Client: The target is the enamine deaminase RidA from Hyphomicrobiales. Its site is largely helical, with alanines and other nonpolar residues scattered among amides and charges. How does a nanobody cover the greasy parts while satisfying their polar neighbours?

Target: MMLERLNPASAPQPASAYSQAVAHSAGARRLVLSGQIGMTPGGEIVEGLEAQISQAFANFMAIVNAAGLGPEHVVKIVVYMVAGGDVAAYRRIRDKVFGAYPPASTYVVVAGLADPRFLFEVEGEAVG

Starting nanobody: EVQLVESGGGVVQPGGSLRLSCAASGFAIENIIMYWYRQAAGIERELIASIFPFGITAYVDSVKGRFTISRDNSENTMYLQMNSLRAEDTGLYYCAAFDFWSPQGTLYWGQGTLVTVSS

Consultant: Every structure and binding outcome here is computed, not measured. Numbering runs sequentially along each chain, without an antibody scheme. Each step mutates the incumbent, the best design so far.

Client: Binder F54 in CDR2 rests against target K96, while W101 in CDR3 contacts target M61 and makes a backbone hydrogen bond to N65. Suppose someone swaps in F54→N/W101→Y. Is that an upgrade?

Consultant: No, a large predicted downgrade, with no reliable binding pose. Both side chains shrink, so lost nonpolar surface may be responsible.

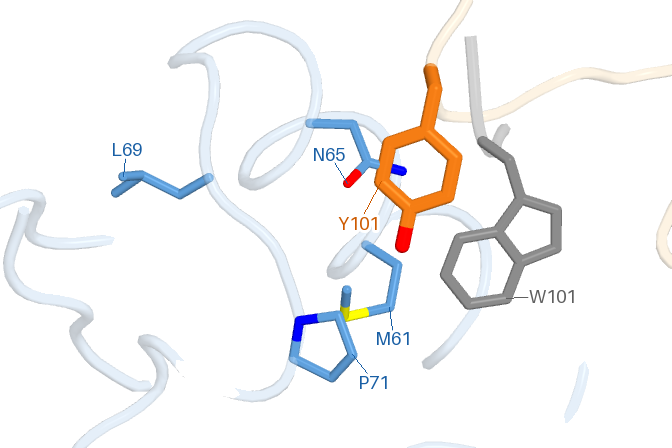
W101→Y overlaid on the earlier pose near target M61, N65, L69 and P71, with the old side chain gray, the new one orange and target residues blue. Here and below, any dashes link polar atoms that lie close in one sampled model; some don't hold up in repeat predictions, and the text doesn't count them.

Client: Binder F52 covers target V46, A51, S54 and Q55, and W101 meets target M61. Would F52→P/W101→K beat the incumbent?

Consultant: Probably not; it falls far short and has no convincing placement. Two aromatic contacts presumably go at once, and proline may also distort CDR2.

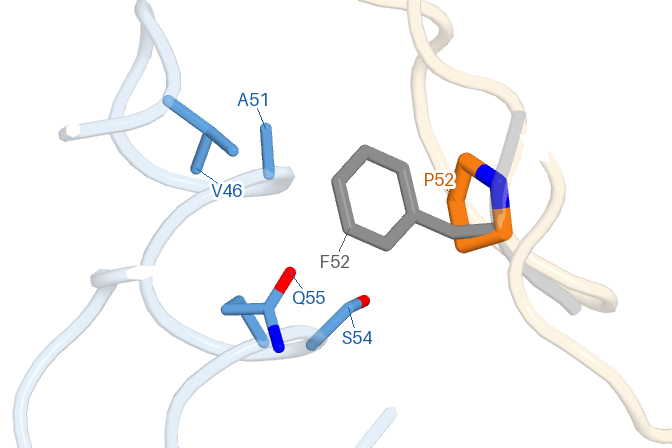
F52→P overlaid on the earlier pose beside target V46, A51, S54 and Q55.

Client: Binder I56 touches target E50, A51 and I93. Any binding benefit from I56→T/W101→N, which also replaces the ring on target M61?

Consultant: None; it is a predicted liability, and the pose becomes uncertain. Smaller, polar groups probably cover these patches poorly.

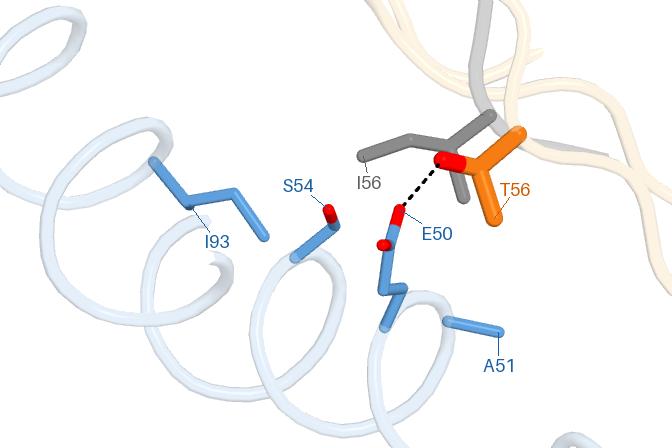
I56→T beside target E50, A51, S54 and I93.

Client: Binder F100 lies over target A58 and A62, with a backbone hydrogen bond to N65. Does F100→Y improve binding?

Consultant: Yes, a predicted improvement, and it becomes the incumbent. Y100 still covers both alanines, though that hydrogen bond is absent in this model. Binder N31 and P53 now meet target K96, with N31 hydrogen bonding to it. The hydroxyl has no evident partner, so it may help by shifting how the binder sits.

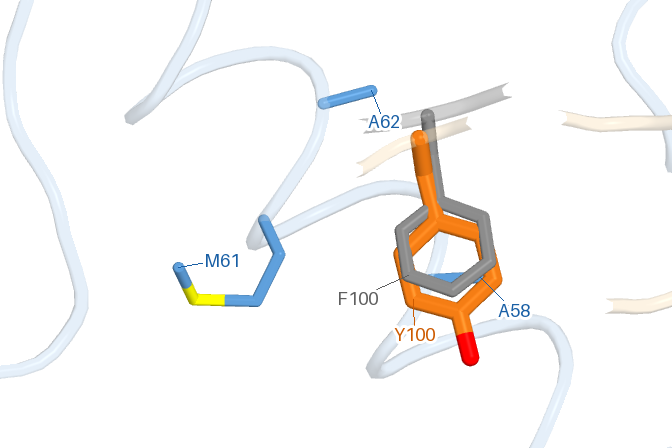
F100→Y beside target A58, M61 and A62.

Client: Binder Y35 contacts target T40 and hydrogen bonds to Q55. The binder's own A58 grazes target E47 and A51. Would swapping in Y35→Q/A58→H be an upgrade?

Consultant: No, a steep downgrade in the predictions, leaving no dependable pose. Glutamine may not reproduce tyrosine's reach, or histidine may crowd the interface.

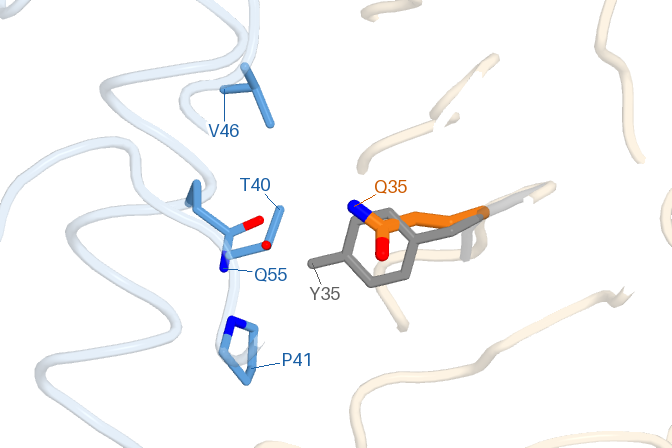
Y35→Q overlaid on the earlier pose near target T40, P41, V46 and Q55.

Client: Binder I56 sits against target E50, A51 and I93, and W101 now reaches target M61, P71 and V97. If built, would I56→Q/W101→Y outdo the incumbent?

Consultant: Probably not; it trails badly, and its placement is unclear. I suspect that a polar amide and a smaller ring suit these mostly nonpolar contacts less well, but their effects cannot be separated.

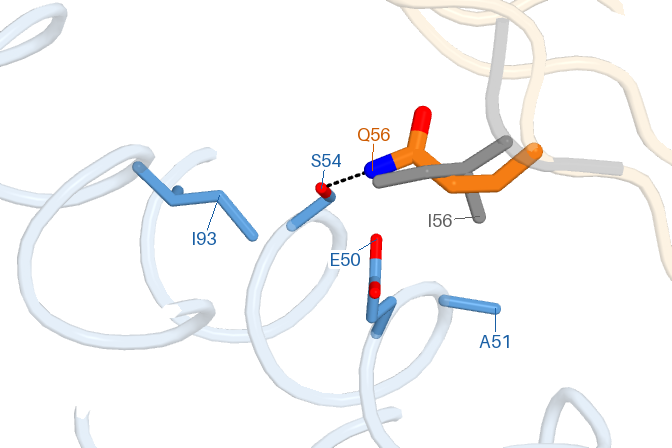
I56→Q beside target E50, A51, S54 and I93.

Client: Binder F98 contacts target P41, Q55, A58 and A62, while P103 only brushes target N65. Any benefit from F98→W/P103→R?

Consultant: Yes, a predicted benefit, so both carry forward. W98 keeps target P41, A58 and A62 and trades Q55 for N59, while R103 reaches target G68. Binder N31 and P53 lose their hold on target K96. The broader ring and longer side chain plausibly extend coverage along the helix, though this step cannot divide the credit.

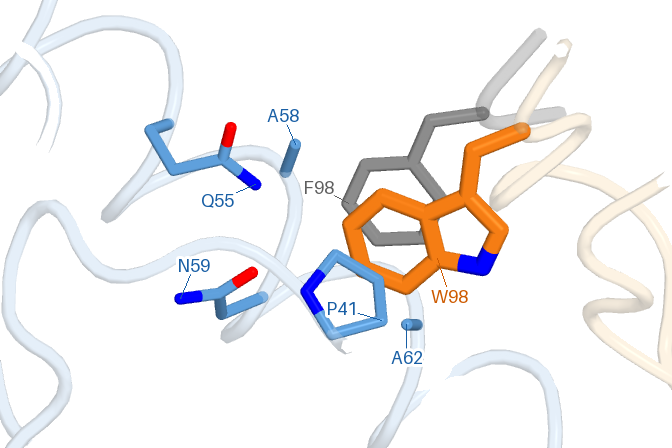
F98→W beside target P41, Q55, A58, N59 and A62.

Client: Binder S50 skims target V46, and binder Q104 has no persistent contact. Does S50→A/Q104→K represent an improvement?

Consultant: Yes, modelled binding improves, making this the incumbent. Neither new residue touches the target consistently, so the contacts do not explain the gain.

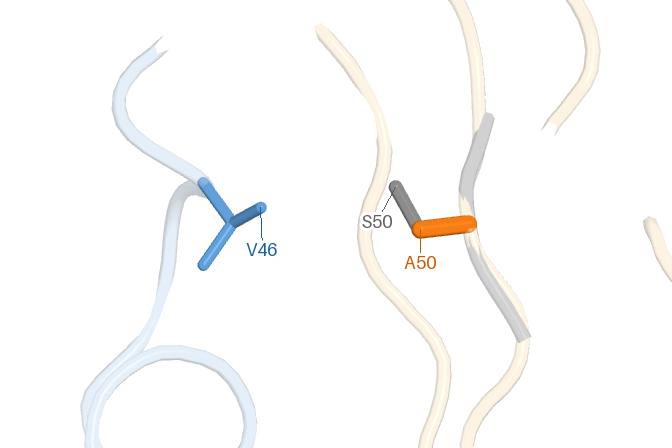
S50→A near target V46.

Client: Binder R103 now lies against target A66 and G68 and hydrogen bonds to the A66 backbone. Suppose it reverts, R103→P. An upgrade?

Consultant: No, a predicted downgrade. Proline only grazes target N65 and A66. This lone mutation supports a contribution from arginine, probably because it can reach the end of the helix and donate a hydrogen bond there.

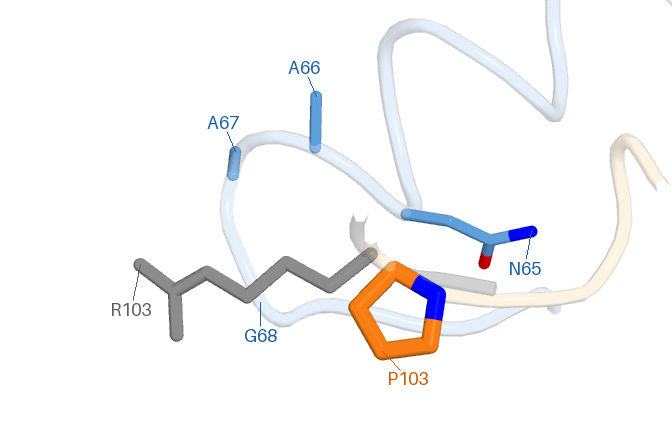
R103→P beside target N65, A66, A67 and G68.

Client: Binder Y35 engages target T40 and Q55, and F52 spans target V46, A51, S54 and Q55. Would Y35→L/F52→L beat the incumbent?

Consultant: Probably not; it ranks far below, without a trustworthy pose. Leucine is greasy but has neither a flat face nor a hydroxyl, which suggests that hydrophobicity alone is insufficient for at least one of these positions.

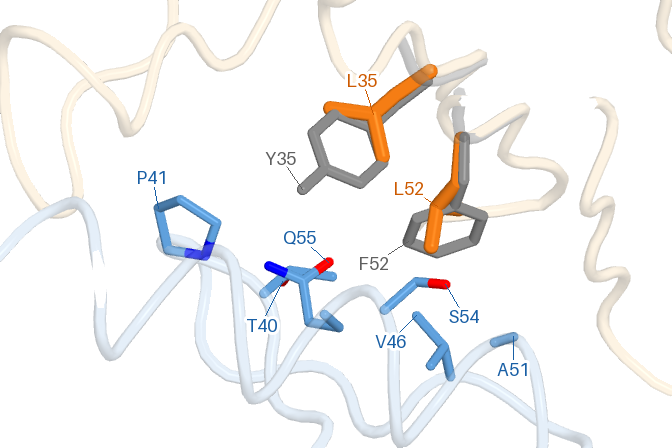
Y35→L/F52→L overlaid on the earlier pose near target T40, P41, V46, A51, S54 and Q55.

Client: Binder W98 covers target P41, A58, N59 and A62, while R103 holds target A66 and G68. Any benefit from W98→A/R103→P?

Consultant: None; it is a severe predicted liability, with no settled pose. Proline already hurts by itself, and removing the indole probably adds a cavity.

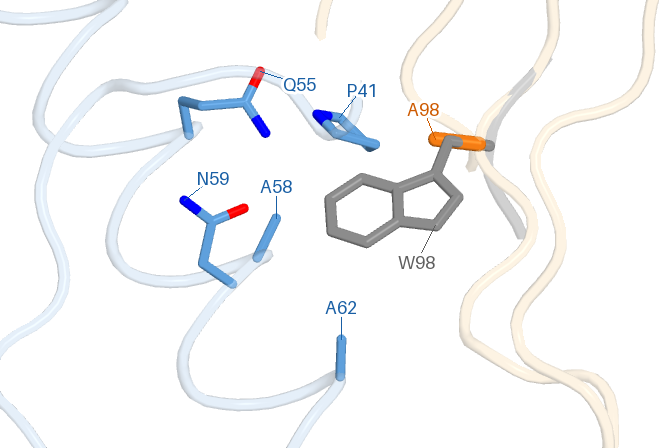
W98→A overlaid on the earlier pose near target P41, Q55, A58, N59 and A62.

Client: Binder F52 has target V46, A51, S54 and Q55 beneath it, and S102 scarcely meets target N65. Does F52→D/S102→F improve binding?

Consultant: No, a large computed regression. D52 contacts and hydrogen bonds to target S54 but loses the other partners. F102 finds no lasting contact, and binder R103 stops packing against target A66. The new hydrogen bond apparently cannot repay the lost packing and the cost of taking a charge out of water.

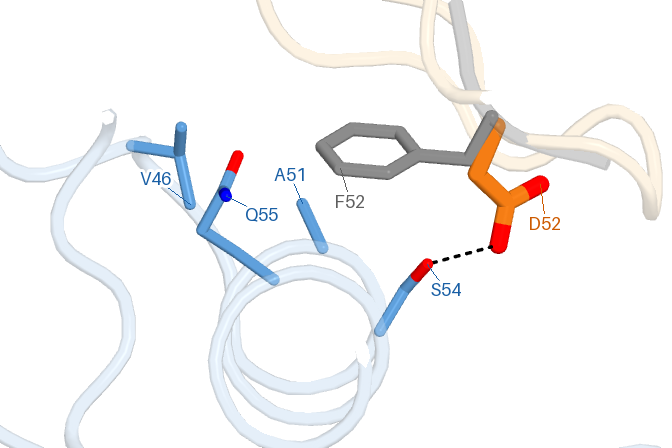
F52→D beside target V46, A51, S54 and Q55.

Client: Binder Y100 covers target A58 and A62 and again has its backbone hydrogen bond to target N65, which binder S102 brushes. Suppose someone tries Y100→M/S102→T. Is that an upgrade?

Consultant: No, a large predicted downgrade. Both positions keep their contacts, although binder R103 loses its packing against target A66. Flexible methionine may brace the loop less well than a ring, but the contacts hardly explain so large a drop.

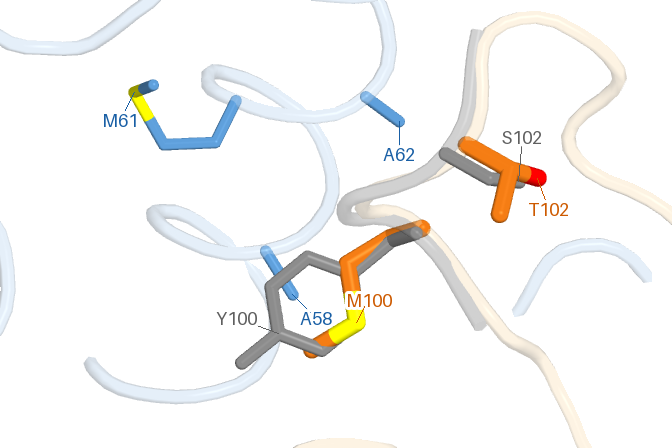
Y100→M/S102→T with target A58, M61 and A62.

Client: Binder F54 leans on target K96, and binder A58 lightly touches target V46, E47 and A51. Would F54→Y/A58→Y surpass the incumbent?

Consultant: Probably not; it falls far short. Y54 retains target K96 and Y58 presses against target V46 and E47, so lost contact is no explanation. The added bulk may strain the fit, or a hydroxyl may be poorly accommodated.

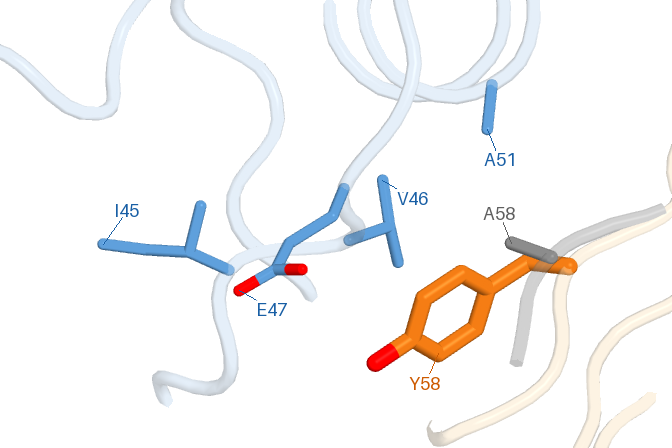
Binder A58→Y beside target I45, V46, E47 and A51.

Client: Binder A58 still skims target V46, E47 and A51, and W98 spans target P41, A58, N59 and A62. Any benefit from A58→I/W98→A?

Consultant: None; predicted binding is far worse, and no credible pose emerges. Losing the indole is a likely cause, though branched isoleucine could also crowd its neighbours.

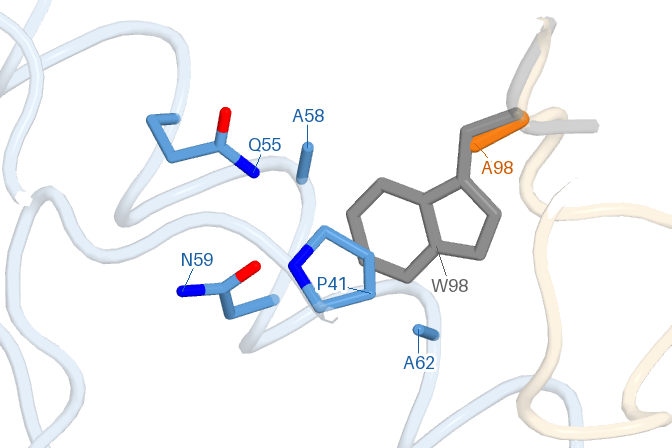
W98→A overlaid on the earlier pose beside target P41, Q55, A58, N59 and A62.

Client: Which design comes out best overall?

Consultant: The one carrying S50→A/F98→W/F100→Y/P103→R/Q104→K. Its predicted binding is far better than the start's, and its interface is modelled with confidence.

Final nanobody: EVQLVESGGGVVQPGGSLRLSCAASGFAIENIIMYWYRQAAGIERELIAAIFPFGITAYVDSVKGRFTISRDNSENTMYLQMNSLRAEDTGLYYCAAWDYWSRKGTLYWGQGTLVTVSS

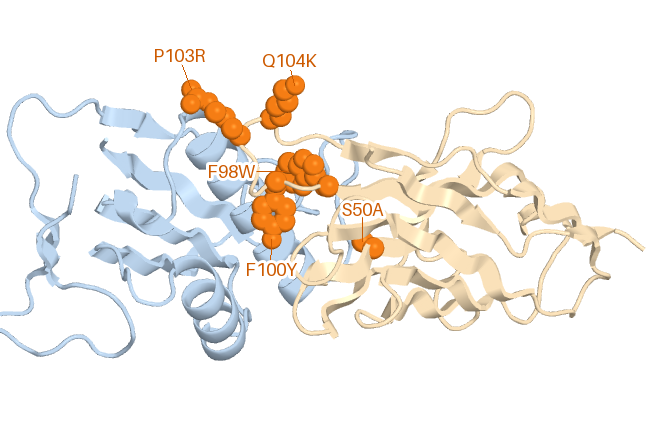
The final complex, with the target pale blue, the binder pale orange and side chains that differ from the start as orange spheres.

Client: What does this target want from a binder?

Consultant: The predictions favor broad aromatic side chains over its small helical residues. In CDR3, that means W98 and Y100 across target A58 and A62, with W101 on target M61. Backbone hydrogen bonds to target N65 support the loop, and the long donor R103 reaches the backbone of target A66.

In CDR2, they favor nonpolar F52 and I56 around target A51, F54 against target K96, and a small residue at binder position 58. Binder Y35 and Y37 supply hydrogen bonds to target Q55 and E44 respectively, and binder K64 forms a salt bridge with target E47. Binder A50 and K104 help as a pair, for unclear reasons.

They disfavor shrinking the interface rings, making the nonpolar CDR2 contacts polar, enlarging binder position 58, and putting proline at 103. All but the proline warning come from paired mutations, so blame at any single position remains an inference.